User: The target is 3-hydroxyacyl-[acyl-carrier-protein] dehydratase from Eubacteriales: MLNKEQIMEILPHRPPMLLVDEILEMDEEHAVGTLHLTGDEFFFQGHFPGNPIMPAVFRLEALAQVGGVALLSIPEFKGKTAVYTGIDKAKFRAMAKPGDTLRLEVRFVKRRGPMAVAEGVAWVGDQKAAEAEIKCMVIMD

The starting design is a 71-residue minibinder: SKARAEREGPNNLEGRLELAIFMARQAGMTPAVKAKAKAKMRKLLDEYIAEHPGVADQFRAIYNRQLKQVN

A model of the two together, with the target as the first chain:
């Protein structure tokens, strides 16, 4: 289990772009994290007046950050940056709103050196607020 | 089920359109990238209407709002 301070030791992201509150479990094959939505997050501004809804792309970003903690915890990738190379099979069945807590589940399905592919699901209760296949690459310098 | 898909369809279409725009912005939103994004967005709209005609007007409203982000 990692708190936000420990996550920031692994990820380069900082508020307001740090979108993970804690890591509940993690190994080289999967990670589970959480994000509680207070309603004060920047991405609610204008999205939408009187009806705040977390934009779909930030639900995917939160999943990517959870996967990033696991990936960048691997010794050869420690201190590096991961970037998107593709997002496939995206589905957004439910909304995420102020007061919701996202459960962010990521499972790595393929890794080849600095390249990784993960399946991600963001849950609000028993509903999938996002799911996708996320492809990324660690920048090795 | 059909009823569940019709309830979830508007959220799903909106998210997939947002993603198409996001990826286009990452690619630099040149005229060629913009045209490709618009084509993908229209294809998504047509697919959703064909699959769930009962909420077609809601899909068109979502599409029209999102298209403004690309024009």
């Amino acid at each position: 289990m990692l708190n936000k301070e420990q996550i920031m030791e692994i990820l380069p992201h900082r508020p307001p772009m740090l979108l993970v509150d804690e890591i509940l479990e993690m190994d080289e094959e999967h990670a589970v994290g959480t994000l509680h939505l207070t309603g004060d997050e920047f991405f609610f501004q204008g999205h939408f007046p009187g009806n705040p809804i977390m934009p779909a792309v930030f639900r995917l970003e939160a999943l990517a950050q959870v996967g990033g903690v696991a990936l960048l915890s691997i010794p050869e990738f420690k201190g590096k940056t991961a970037v998107y190379t593709g997002i496939d099979k995206a589905k957004f069945r439910a909304m995420a709103k102020p007061g919701d807590t996202l459960r962010l589940e990521v499972r790595f399905v393929k890794r080849r050196g600095p390249m990784a592919v993960a399946e991600g699901v963001a849950w609000v209760g028993d509903q999938k607020a996002a799911e996708a296949e996320i492809k990324c690459m660690v920048i090795m310098d | 089920s059909k009823a569940r898909a019709e309830r979830e369809g508007p959220n799903n279409l909106e998210g997939r359109l947002e993603l198409a725009i996001f990826m286009a912005r990452q690619a630099g939103m040149t005229p060629a990238v913009k045209a490709k994004a618009k084509a993908k967005m229209r294809k998504l709209l047509d697919e959703y209407i064909a699959e769930h005609p009962g909420v077609a007007d809601q899909f068109r409203a979502i599409y029209n709002r999102q298209l403004k982000q690309v024009n």

Where do they meet?

Advisor: The binder's first helix lies against a site that includes the target's helical residues A56, V57 and L60, strand residue I87, and loop residues H47, F48 and A90 through M95. All structures and changes in binding discussed here are computed predictions, not measurements.

User: Binder R4 sits near the like-charged target R93, and E18 hydrogen-bonds to target H47 and the A56 backbone. Is R4Y with E18K an improvement?

Advisor: No, it's a large predicted step backward, with no reliable pose. Reversing the charge at 18 probably disrupts its hydrogen bonds, though R4Y may contribute. The starting design remains the current lead.

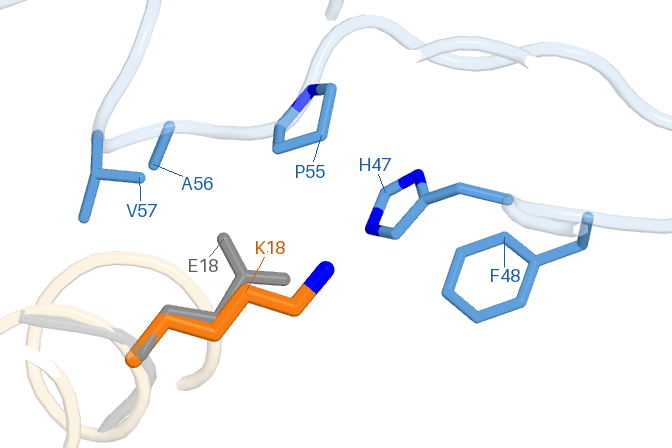
E18K overlaid on the earlier pose near target H47 and A56, with the old side chain gray, the new orange and target residues blue. Here and below, any dashes link polar atoms that lie close in one sampled model; the discussion ignores those that don't recur across predictions.

User: S1 has no steady partner, while N12 rests against target K91 and F92 and hydrogen-bonds to the F92 backbone. True or false: S1G with N12D would outperform the current lead.

Advisor: True, it's predicted to bind better and becomes the current lead. G1 stays free, and D12 keeps the hydrogen bonds but loses the packing. A negative charge may suit the nearby target K91, although no salt bridge appears and neither edit is isolated.

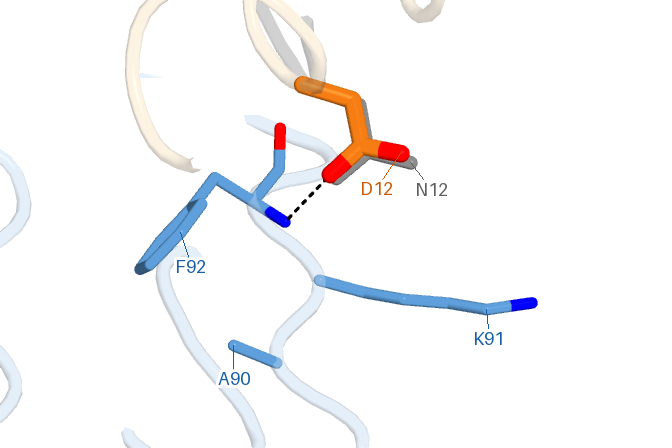
N12D beside target A90, K91 and F92.

User: E14 grazes target F48, R16 leans on target F92, and Y48 and Q66, on the binder's other helices, have no steady contacts. Rate E14M, R16Q, Y48H and Q66F together: helps, hurts, or neutral?

Advisor: Helps, by a large predicted margin, making this the current lead. M14 packs against target M95, Q16 adds a hydrogen bond to the target's A90 backbone, F66 brushes target F48, and binder H48 stays free. Binder N11 now engages target R93 and D12 forms a salt bridge with target K91, while F22 loses target Y84. A closer fit along the loop may explain the gain, but no single edit can take credit.

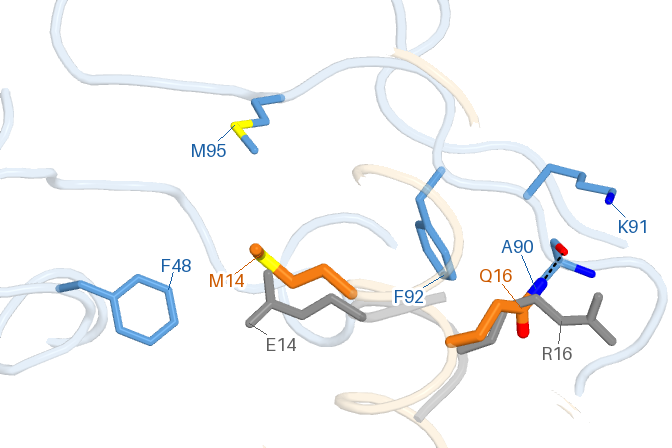
R16Q and E14M with target A90, F92 and M95.

User: E8 forms a salt bridge with target R93, M14 meets target M95, E18 holds target H47 and A56, and L19 packs against target L60 and I87. Does combining E8M, M14R, E18D and L19M improve binding?

Advisor: No, predicted binding is far worse, and no dependable pose emerges. Charged and nonpolar contacts are disturbed together, so the cause is unclear.

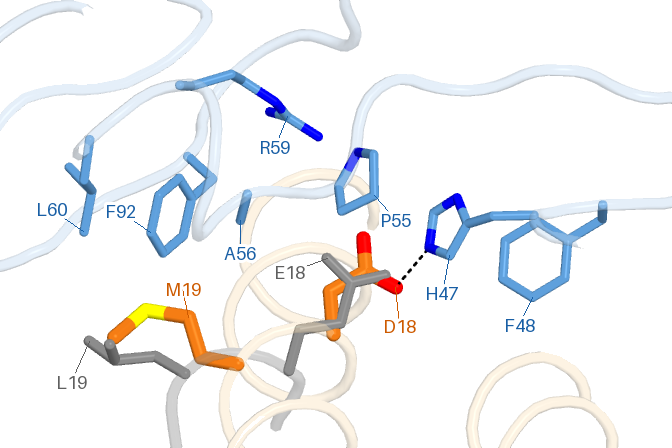
E18D and L19M near target H47, A56 and L60.

User: D12 pairs with target K91 and bonds to the F92 backbone. Is D12S with E18D, at the position holding target H47 and A56, an improvement?

Advisor: No, it's a large step backward in the prediction. S12 keeps only the backbone-to-backbone bond with target F92, D18 retains A56 but loses H47, and binder E8 loses its salt bridge. Aspartate is probably too short to span glutamate's partners, though serine's losses may matter too.

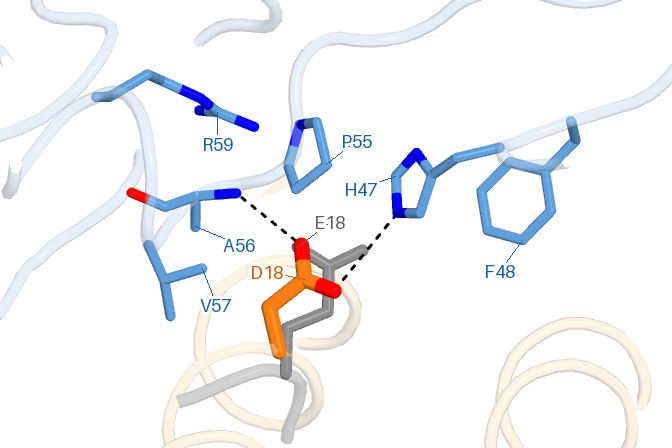
E18D near target H47 and A56.

User: True or false: E8Q with E18R, replacing the acids that meet target R93 and H47, would outperform the current lead.

Advisor: False, it's expected to underperform badly, and its placement is uncertain. Glutamine cannot form a salt bridge, and arginine presumably fits poorly where glutamate accepts hydrogen bonds.

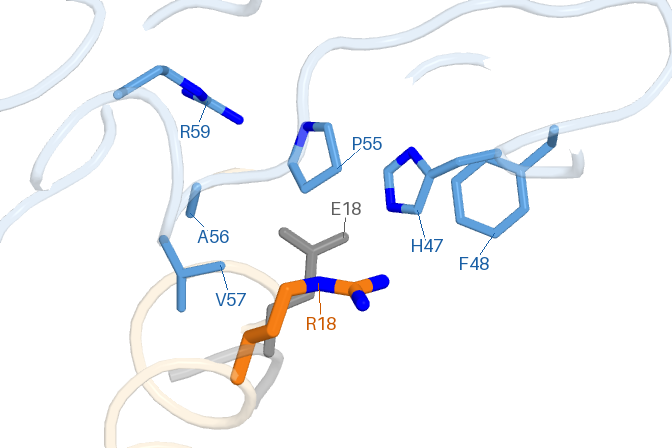
E18R near target H47, A56 and R59.

User: R4 only skims target Q127, and E18 bonds to target H47 and A56. How do R4I and E18Q rate together?

Advisor: They hurt predicted binding. I4 has no steady contact, while Q18 preserves the hydrogen bonds. Glutamate's charge may strengthen those bonds, but this pair doesn't isolate that effect.

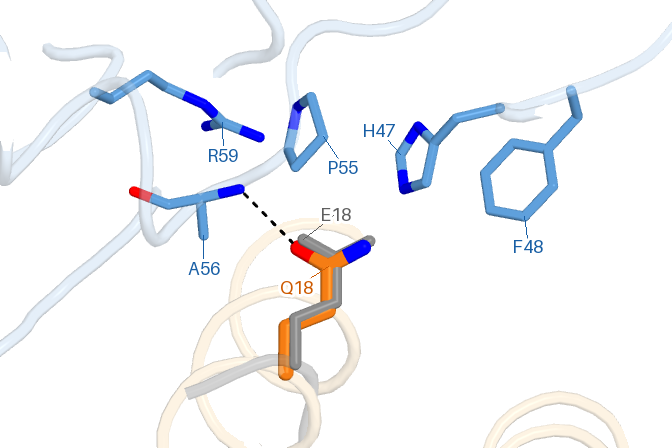
E18Q near target H47 and A56.

User: G15 lightly contacts target A56 and F92. Does G15W improve binding when E18L replaces the partner of target H47?

Advisor: No, it's predicted to be much worse, without a trustworthy pose. Tryptophan may crowd the space glycine leaves, and leucine's side chain cannot hydrogen-bond. Either could be responsible.

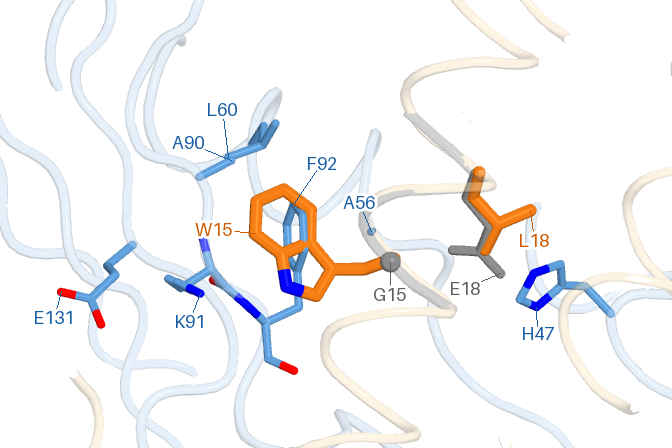
G15W and E18L overlaid on the earlier pose near target H47, A56 and F92.

User: M23 has no lasting target contact. Is M23R an improvement?

Advisor: No, it's modelled as on par, so it isn't kept. R23 hydrogen-bonds to the target's I87 backbone, and binder E18 packs against target A56. An exposed hydrogen bond may gain little over bonding to water.

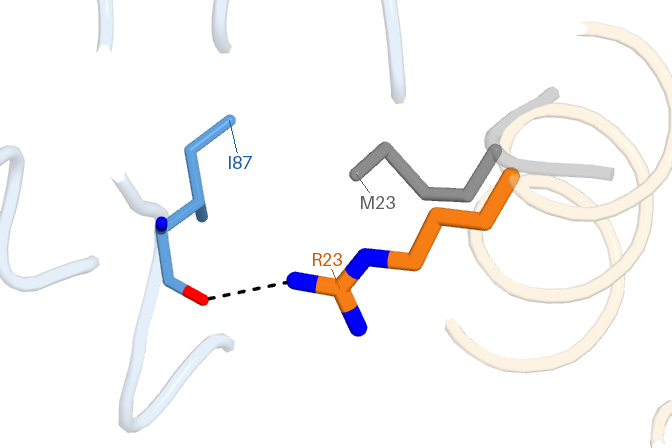
M23R beside target I87.

User: D12 engages target K91 and the F92 backbone. True or false: D12E would outperform the current lead.

Advisor: False, it would underperform by a wide predicted margin. E12 keeps the hydrogen bonds to target F92 and packs against K91 and F92, but the salt bridge disappears. Binder E8 and N11 also loosen their hold on target R93. The extra methylene seems to misplace the charge and unsettle neighboring contacts.

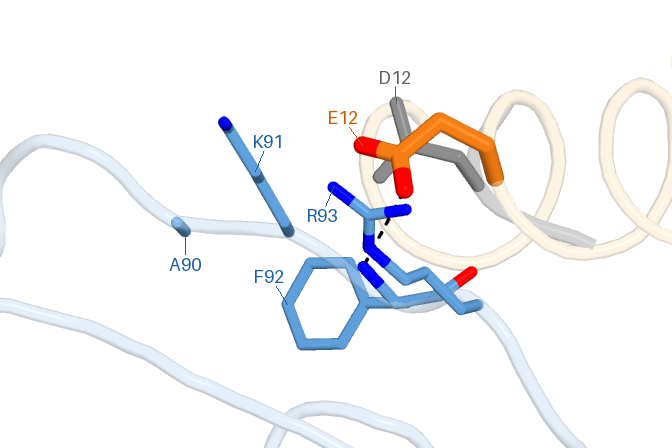
D12E beside target K91, F92 and R93.

User: E8 pairs with target R93, and Q16 contacts target F92 and the A90 backbone. Rate E8L with Q16N.

Advisor: Hurts, according to the prediction. N16 keeps glutamine's contacts, but L8 leaves target R93. Binder N11 loses its packing there and D12 loses target K91, although M14 gains target F48. A weaker grip on the basic loop is a plausible cause.

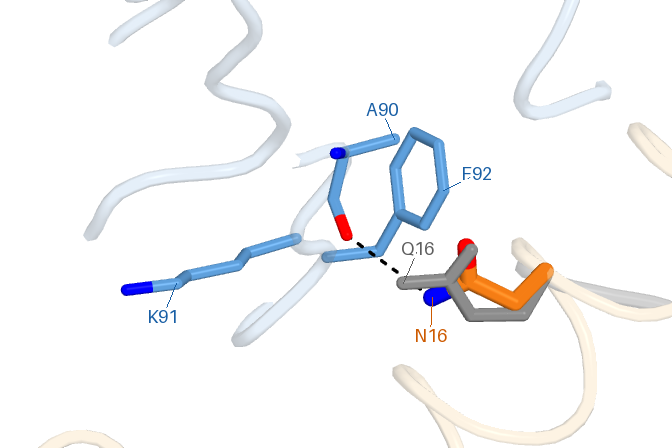
Q16N beside target A90 and F92.

User: L19 nestles against target L60 and I87. Does L19V improve binding?

Advisor: No, it makes predicted binding worse. V19 keeps those partners and adds target F92, while binder N11 stops packing against target R93. Valine is shorter and less favorable in helices, so it may fill this hydrophobic patch less well.

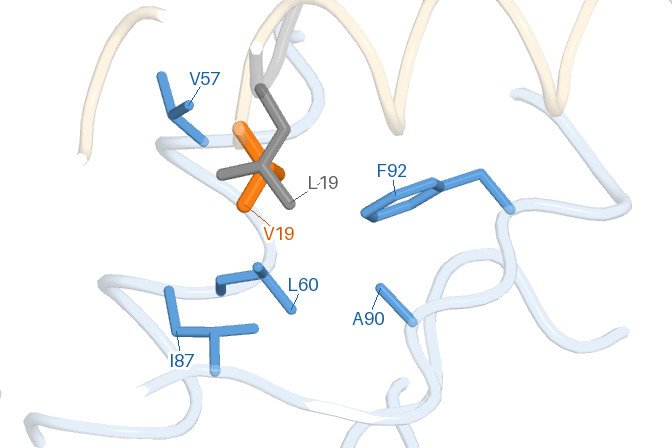
L19V among target L60, I87 and F92.

User: P10, in the first helix, makes no steady target contact. Is P10L an improvement?

Advisor: Yes, a predicted improvement, and the variant becomes the current lead. L10 has no steady contact either, and binder E8 loses its salt bridge to target R93, so contacts don't explain it. Proline lacks the backbone NH a helix uses, and leucine may steady the helix carrying the interface.

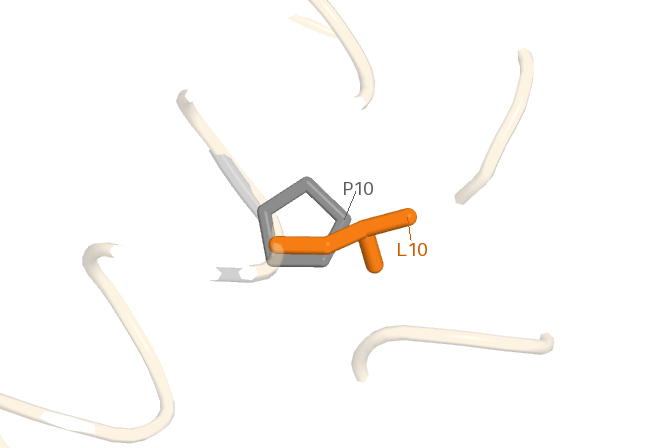
P10L, with no target residue close enough to draw.

User: Q16 still touches target F92 and bonds to the A90 backbone. True or false: Q16N alone would outperform the current lead.

Advisor: False, the two are predicted to tie, and Q16 stays. N16 makes the same contacts, though binder D12 loses its salt bridge. Either amide appears adequate, which suggests E8L drove the earlier pair's decline, albeit in a different background.

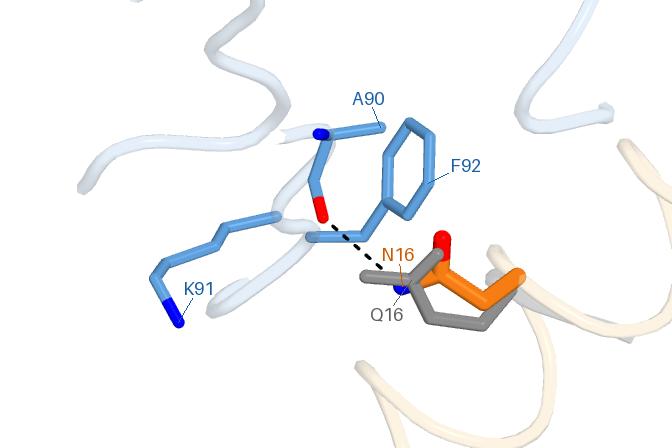
Q16N near target A90, K91 and F92.

User: R4 just brushes target Q127. How does R4I rate alone?

Advisor: Neutral in the prediction, so it isn't adopted. I4 makes no steady contact, and binder Q16 gains packing against target A90. Position 4 looks peripheral, pointing toward E18Q as the earlier liability.

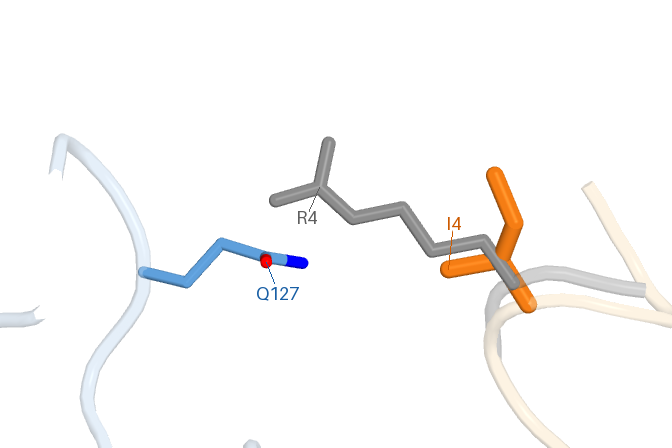
R4I near target Q127.

User: E8 rests on target R93, G15 grazes target A56 and F92, E18 bonds to target H47 and A56, and M23 now skims target I87. Does combining E8D, G15W, E18I and M23Y improve binding?

Advisor: No, the computed result is far worse, with no credible pose. Bulk at 15 again accompanies a nonpolar residue at 18, so crowding and lost hydrogen bonds are both suspects.

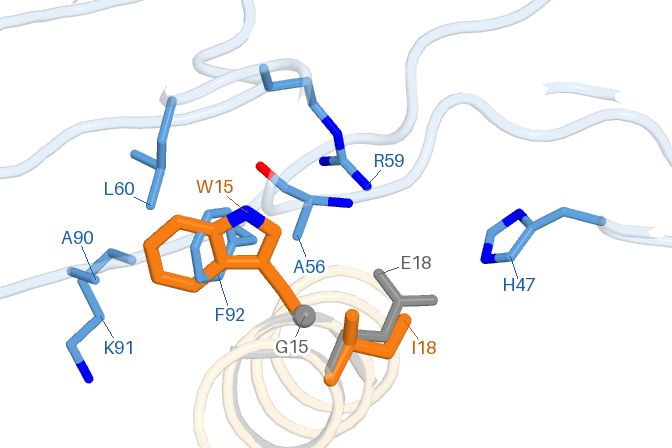
E18I and G15W overlaid on the earlier pose near target H47, A56 and F92.

User: E8 lies against target R93, and N11 bonds to that residue's backbone while packing against it and target M95. Is E8M with N11H an improvement?

Advisor: No, it's a predicted step backward. M8 still touches target R93. H11 keeps the hydrogen bond and M95 contact but shifts its packing from R93 to A94, and binder D12 loses its salt bridge. The bulkier ring or the missing acid could be at fault.

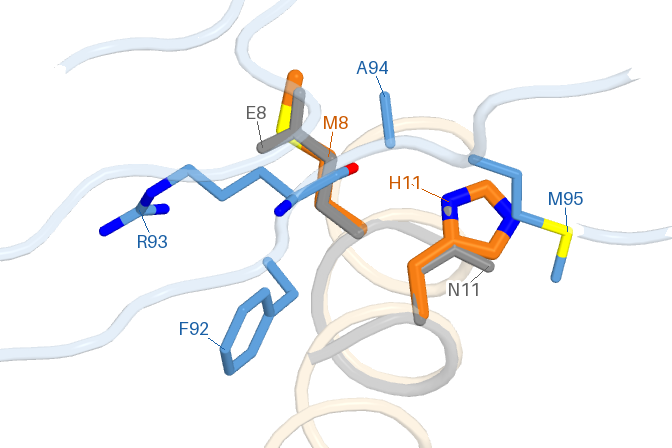
N11H and E8M beside target R93, A94 and M95.

User: F66, on the third helix, makes glancing contact with target F48. True or false: F66M would outperform the current lead.

Advisor: False, a tie is expected, and F66 stays. M66 has no steady contact, suggesting the aromatic ring contributes little.

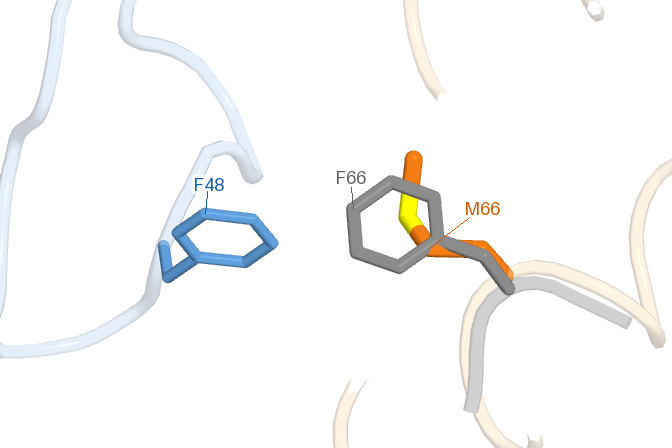
F66M near target F48.

User: D12 holds target K91 and F92, and E18 holds target H47 and A56. Rate D12N with E18Q.

Advisor: Hurts, as modelled. The amides preserve the hydrogen bonds, but N12 loses the packing and salt bridge with target K91. Charge probably matters beyond shape, although the two positions' shares can't be separated.

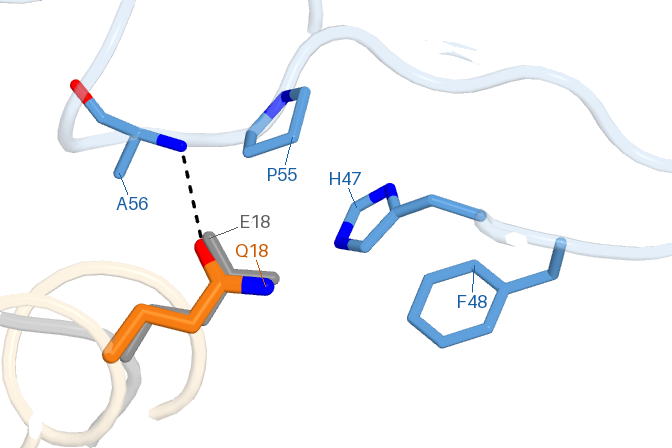
E18Q beside target H47, F48 and A56.

User: Which design comes out best overall?

Advisor: The P10L variant, which also carries S1G, N12D, E14M, R16Q, Y48H and Q66F. It has a confidently modelled interface and is predicted to bind far better than the start: GKARAEREGLNDLMGQLELAIFMARQAGMTPAVKAKAKAKMRKLLDEHIAEHPGVADQFRAIYNRFLKQVN

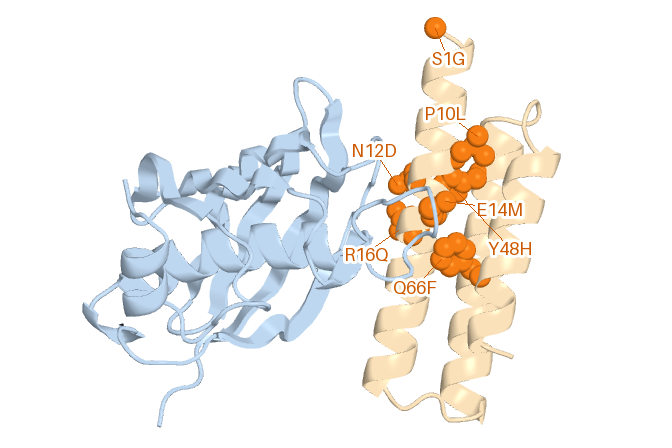
The final complex, with the target pale blue, the binder pale orange and side chains that differ from the start as orange spheres.

User: What does this target want from a binder?

Advisor: The predictions favor a helix that runs polar side chains along the target's A90 to M95 loop. Aspartate at binder position 12 pairs with target K91 and bonds to the F92 backbone, and even glutamate is a poor substitute. Binder E8 and N11 meet target R93, and either glutamine or asparagine at 16 reaches the A90 backbone.

Further along, they favor glutamate at 18 for target H47 and A56. Every variant replacing it fares worse, though each carries other edits. Nonpolar side chains complete the interface: binder L19 against target L60 and I87, F22 against V57, and M14, which ends up against F48.

Binder positions 4, 23 and 66 tolerate the substitutions tried alone. The predictions argue against proline at 10, valine at 19, altering the length or charge of the acids at 12 and 18, and, less certainly, bulk in place of G15.